The target was a macro domain-containing protein, possibly a single domain of a larger chain. Its binding site combined a short stretch of helix with the loops on either side, one carrying an arginine and the other a run of hydrophobic residues.

Target sequence: MTEKTDIFVFGSNLAGRHGAGAALYALQKHGAVLFQGEGLQGRSYGIPTKDHQIRTLHLDNIRKHVEEFKEFARLHDDLTFYVTPIGCGLAGYKREQIRPMFEDMPCNCRFAETWDDADG

The starting design was a helical minibinder of 65 residues: QSLKERFKKGEEWVGEENPTLKDGFEKYENDPEKFKKEAEDFLKDLGGDENIKRILKKALKIIFN

Predicted structure:
Amino acid sequence: MTEKTDIFVFGSNLAGRHGAGAALYALQKHGAVLFQGEGLQGRSYGIPTKDHQIRTLHLDNIRKHVEEFKEFARLHDDLTFYVTPIGCGLAGYKREQIRPMFEDMPCNCRFAETWDDADG
Amino acid sequence: QSLKERFKKGEEWVGEENPTLKDGFEKYENDPEKFKKEAEDFLKDLGGDENIKRILKKALKIIFN
Repeated sequence: MTEKTDIFVFGSNLAGRHGAGAALYALQKHGAVLFQGEGLQGRSYGIPTKDHQIRTLHLDNIRKHVEEFKEFARLHDDLTFYVTPIGCGLAGYKREQIRPMFEDMPCNCRFAETWDDADG
Repeated sequence: QSLKERFKKGEEWVGEENPTLKDGFEKYENDPEKFKKEAEDFLKDLGGDENIKRILKKALKIIFN
């Protein structure tokens, strides 16, 4: 059976300084490219949630990056994207602020299990 | 050796130690000074990975002495 390549989608900063949380995990395990702040990198995809100075982006800016991600995913139906709760760690947004951005994501996108940890 | 040649030497050494990290160097082959600034900022950040930081420190020595 032909297998799709799995892509780990993480929240990044625009400097690509993948130093903590999901970004560090992507650097360590999924081939994220140091100093690349957005887009496909190795077996991962960076959606910026922080700027070059590691300051949290406004939700509207994050939403624009999420739309770019969804368009990329639509064009690459040979990849399977596992989306983490970007912006909900050090960037400080709550999952209910971020999750709605992804509810219309393409069918080759899936929510990572980490979305299930927070709410009881 | 020119700075460009030393950058390539550092990049190739990193590729032998950690092939995945080499990709971050390719972006800066024509701007080693910007690479230096970004790398030093990463080394100053809290967190990160001590093995990756060790590799990056050595690469900077190869490139910039």

On the target, the site comprised R17, H18, G19 and A20 in the first loop, L24, L27 and Q28 in the helix, and G31 through F35 in the second loop. Every statement about binding here rests on an assessment of predicted interfaces, so structures and outcomes alike were computed rather than measured.

In the starting model, binder residues Y28, F35, E38 and F42 gathered around target F35, whose backbone formed a hydrogen bond with binder K27. Binder F42 also reached target L34 and R17, and that arginine lay against binder D41 and formed a salt bridge with binder D45. Binder T20, D23 and I52 touched target G31, V33 and L27, respectively. Hydrogen bonds joined binder D49 to target Q28, and the backbone of binder G48 to that of target G19. Each round made a substitution in the parent sequence, the best binder up to that point, and was compared with it.

The first round, E38→L, was predicted to be strongly deleterious. The glutamate in helix 3 had rested against target F35, and with leucine the binder could not be placed reliably. A hydrophobic residue might seem a natural neighbour for an aromatic ring, but glutamate may have offered both a carbon stem for packing and a charged end suited to solvent.

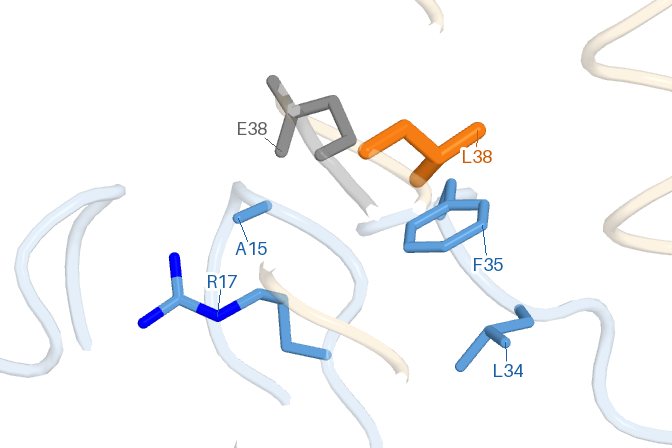
E38→L laid onto the earlier pose, with the old side chain in gray, the new one in orange and target A15, R17, L34 and F35 in blue. In every panel, a dashed line is a polar contact in that particular model; the description keeps to bonds found in a majority of the models.

K4→M underperformed in silico. This lysine in helix 1 had no consistent contact with the target, yet the variant's binding mode became uncertain. The contacts did not explain the result.

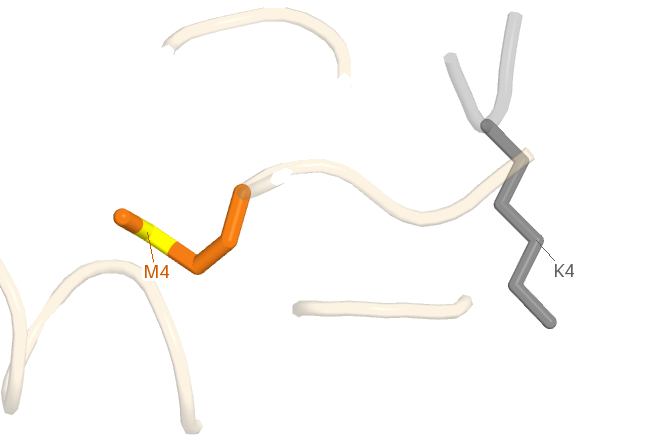
K4→M laid onto the earlier pose, with no target residue near enough to be drawn.

In helix 4, L56→H was predicted to destabilize the complex severely. The leucine had only grazed target L34 and F35, but the histidine variant had no dependable docking position. A polar ring may have disturbed hydrophobic packing just behind the binding face.

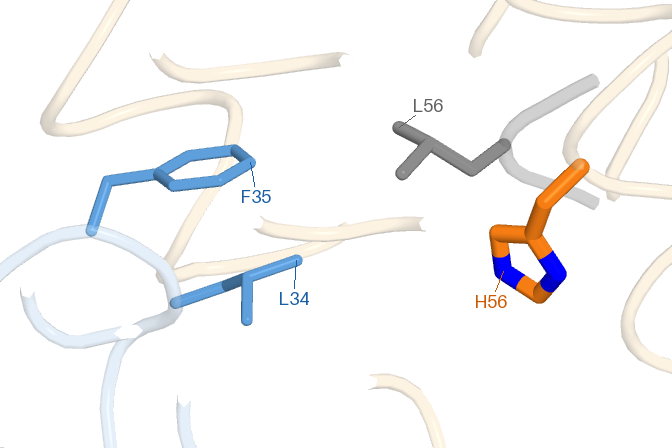
L56→H laid onto the earlier pose, beside target L34 and F35.

L56→E, at the same position, was predicted to diminish binding, though less drastically. The light contact with target L34 and F35 again gave way to an uncertain arrangement. Both replacements were more polar than leucine, suggesting that this position favored a nonpolar side chain.

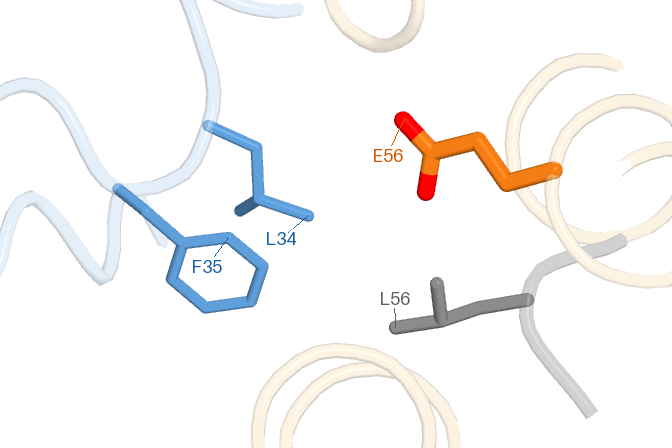
L56→E beside target L34 and F35.

G24→E was predicted to be very harmful. The glycine in helix 2 had brushed target V33, L34 and F35, and no convincing complex emerged with glutamate. Glycine lets a helix approach a surface closely, so a long, charged side chain probably lacked room.

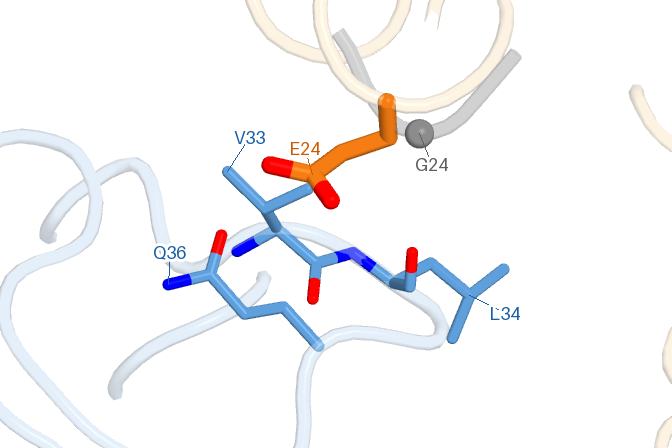
G24→E laid onto the earlier pose, near target V33, L34 and Q36.

The binder substitution F35→Y underperformed badly in silico. This helix 3 phenylalanine had lain against the target's own F35, whereas the tyrosine variant could not be docked with confidence. Tyrosine adds only a hydroxyl, which may have been crowded or buried without a hydrogen-bonding partner.

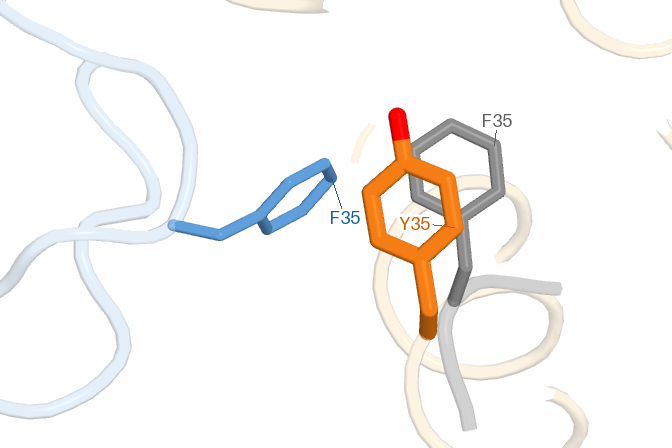
Binder F35→Y next to target F35.

D23→K was predicted to boost binding greatly, and the variant became the parent sequence. In helix 2, lysine lay against target V33 just as aspartate had, and the contacts changed elsewhere. Binder F42 now reached target H18 and G19, binder L46 met target L24, and the backbone hydrogen bond from binder G48 to target G19 disappeared. The longer, oppositely charged side chain may have let the binder settle differently, although it formed no salt bridge with the target.

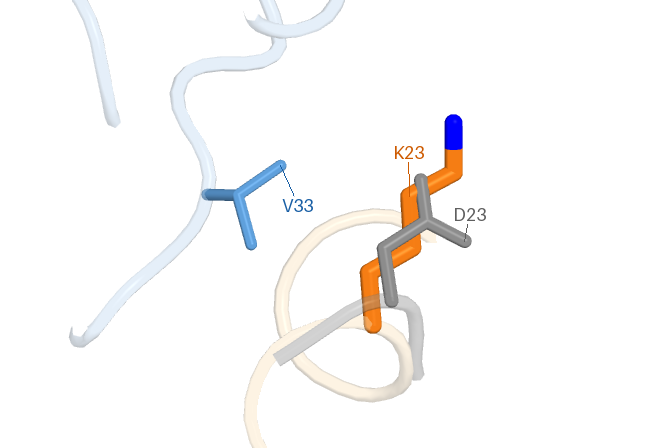
D23→K beside target V33.

With K23 in place, F42→W was predicted to be highly deleterious. Phenylalanine in helix 3 had spanned target R17, H18, G19, L34 and F35. Tryptophan gained a hydrogen bond to the backbone of R17 but let go of H18 and G19. Binder T20, D41 and L46 also parted from target G31, R17 and L24, respectively, as though the larger ring had wedged the surfaces apart.

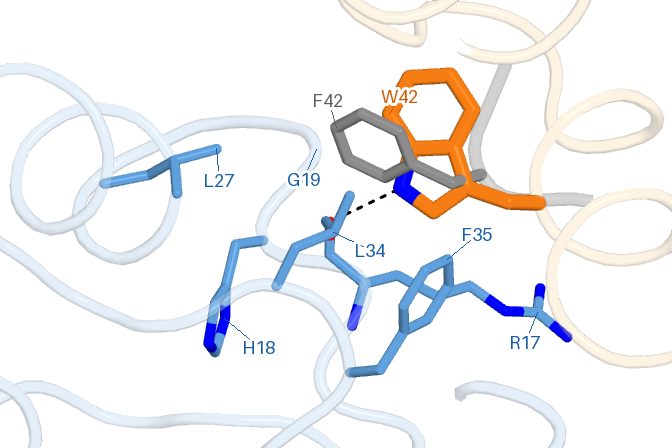
F42→W among target R17, H18, G19, L27, L34 and F35.

G24→A was predicted to destabilize the complex. Its methyl group turned a glancing approach into direct packing against target L34. Binder D41 gained a salt bridge with target R17, and binder G48 regained its bond to target G19. However, binder F42 lost target H18 and G19, and binder L46 lost target L24, losses that apparently outweighed the gains.

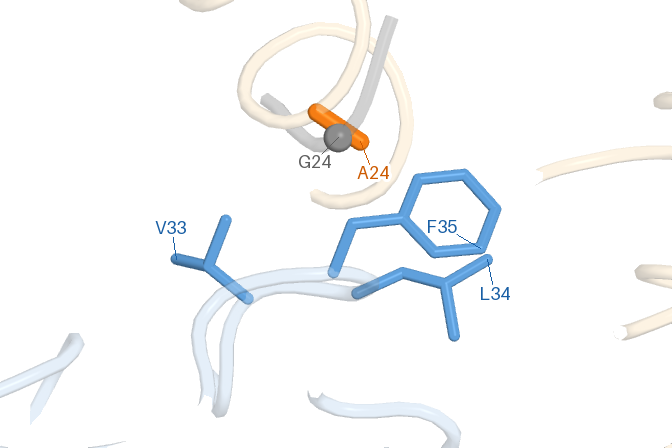
G24→A beside target V33, L34 and F35.

A round with F42→I underperformed by a wide margin in silico. Where the ring had bridged both target loops, isoleucine left no trustworthy bound arrangement. Its shorter, branched shape probably could not cover the same surface, despite being hydrophobic.

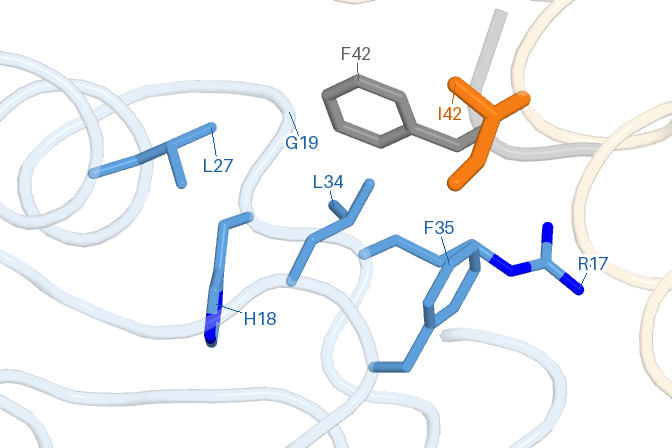
F42→I among target R17, H18, G19, L27, L34 and F35.

I52→L was predicted to diminish binding sharply. Isoleucine in helix 4 had pressed against target L27, while leucine only skimmed target L24 and L27. Because the two are isomers, the result pointed to the position of the branch as important for the fit against the target helix.

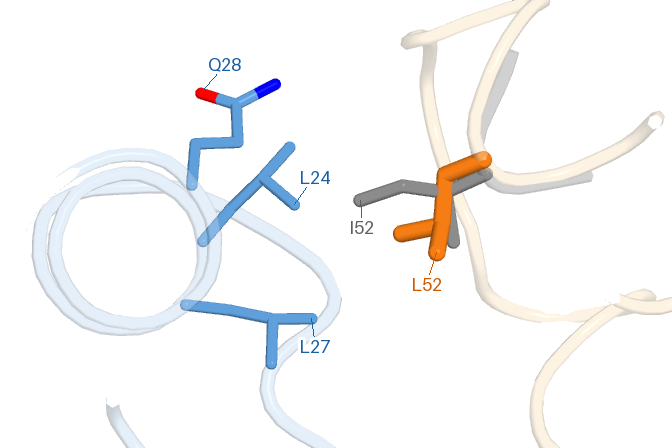
I52→L near target L24, L27 and Q28.

F42→S was predicted to be severely harmful. Serine retained only faint contact with target R17 and F35 in place of the ring's broad packing. Binder L46 also lost target L24, and a backbone hydrogen bond between binder G47 and target G19 disappeared. Removing the ring likely left a gap and loosened the nearby binder loop.

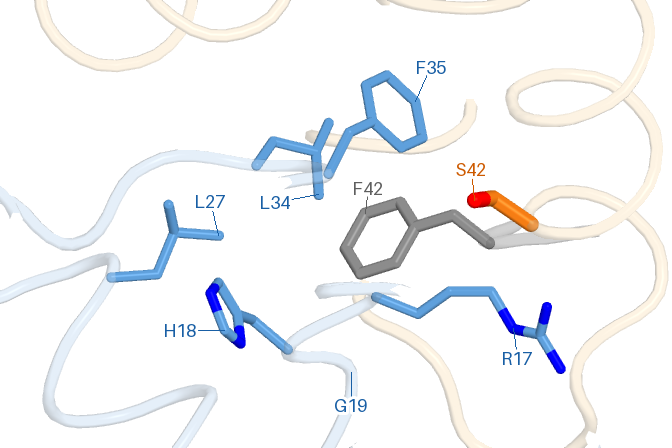
F42→S among target R17, H18, G19, L27, L34 and F35.

In the loop after helix 2, Y28→W underperformed heavily in silico. Tryptophan kept the tyrosine's contact with target F35, binder A39 joined in there, and binder G48 bonded to target G19 again. Yet binder F42 withdrew from target H18 and G19, and binder L46 from target L24. Extra bulk at one target loop may have tilted the binder at the other.

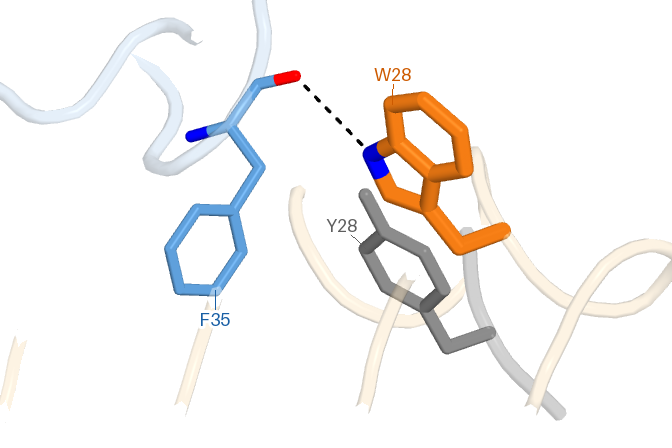
Y28→W next to target F35.

G24→S was predicted to be deleterious. Unlike glycine, serine packed against target L34 and hydrogen bonded to its backbone, and the bond from binder G48 to target G19 returned. In exchange, binder K27 lost its bond to the backbone of target F35, and binder F42 lost target H18 and G19. Glutamate, alanine and serine all trailed glycine, suggesting that even a small side chain disturbed the fit.

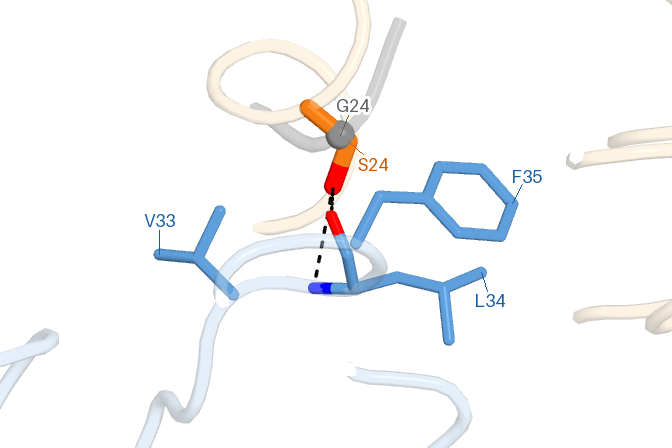
G24→S beside target V33, L34 and F35.

E38→V was predicted to destabilize the complex greatly. Valine still touched target F35, and binder G48 bonded to target G19, but binder K27 lost its hydrogen bond and binder F42 slipped off target H18 and G19. Taken with the leucine result, this hinted that glutamate's charge mattered, perhaps by helping to position K27.

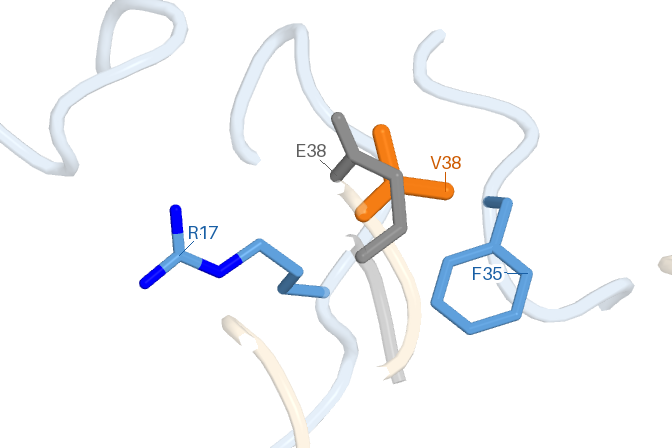
E38→V near target R17 and F35.

For L46→T, the prediction was much diminished binding. Leucine in the loop after helix 3 had covered target G19 and L24, and with threonine the binder's placement became unreliable. The shorter, more polar side chain probably could not supply that hydrophobic contact.

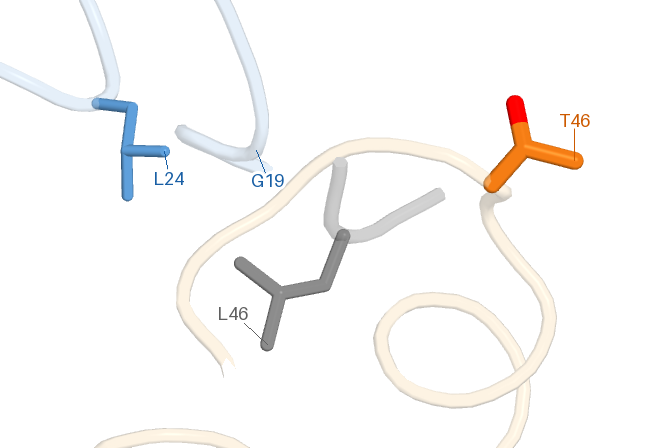
L46→T laid onto the earlier pose, beside target G19 and L24.

One position along, G47→R was predicted to be beneficial, and it joined K23 in the parent sequence. Arginine preserved the glycine's backbone hydrogen bond to target G19 and added packing against target A20. No new salt bridge appeared, so the gain plausibly came from the long side chain covering more surface while the existing contacts stayed intact.

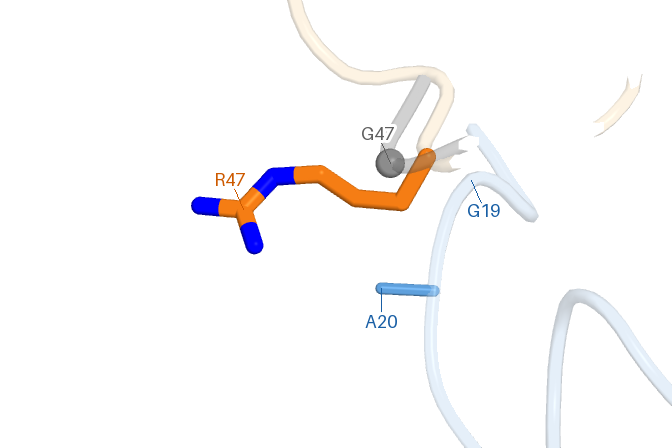
G47→R beside target G19 and A20.

D49→H was predicted to be very harmful to this new parent sequence. The loop aspartate had hydrogen bonded to target Q28, whereas histidine yielded no well-defined complex. Histidine can also form hydrogen bonds, but its bulk and lack of negative charge may have suited this spot poorly.

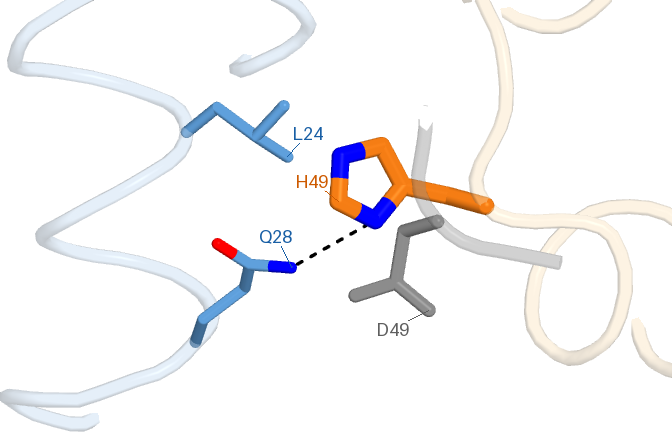
D49→H near target L24 and Q28.

F42→S, repeated with R47 present, again underperformed dramatically in silico. The phenylalanine had still bridged both target loops, and this time the serine variant could not be positioned with any certainty. The added contact at target A20 apparently could not make up for the missing ring.

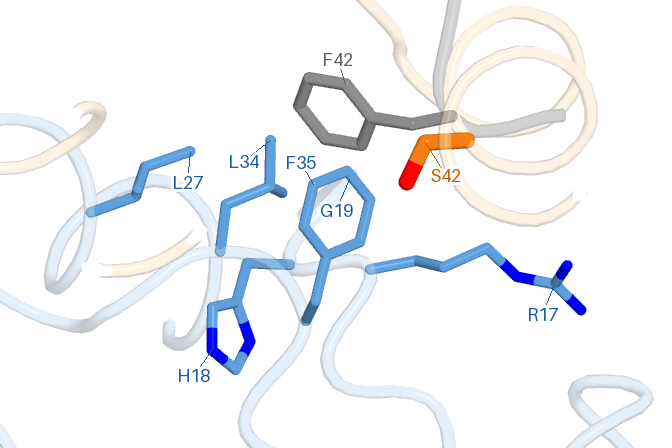
F42→S in this round, among target R17, H18, G19, L27, L34 and F35.

The best variant of the series carried D23→K/G47→R and far outperformed the starting design in silico, with a confidently predicted interface.

Its sequence was: QSLKERFKKGEEWVGEENPTLKKGFEKYENDPEKFKKEAEDFLKDLRGDENIKRILKKALKIIFN

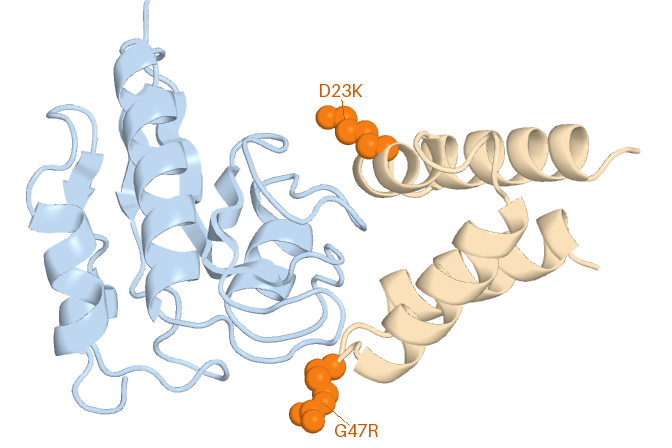
The whole final complex, with the target in pale blue, the binder in pale orange and the side chains from D23→K/G47→R as orange spheres.

Overall, the predictions favored a binder that held both target loops at once. Phenylalanine at binder position 42 was central, spanning target R17 through G19 as well as L34 and F35, and larger, branched and small polar replacements all fared far worse. Around target F35, the models preferred binder Y28, F35 and E38, accompanied by the hydrogen bond from K27. They also favored lysine over aspartate at binder position 23 beside target V33, glycine at 24 for close approach, and nonpolar leucine at 56.

Across the rest of the site, the predictions favored binder L46 against target G19 and L24, binder R47 along target G19 and A20, binder D49 bonded to target Q28, and binder I52 against target L27. Binder T20 and L21 touched target G31 and L27, and binder D41 and D45 engaged target R17, although these positions were never varied. The changes to avoid, as modelled, were added bulk around target L34 and F35, polar replacements for the binder's hydrophobic residues, and hydrophobic replacements for its E38. A new local contact or hydrogen bond brought no predicted benefit whenever binder F42 also lost its hold on target H18 and G19.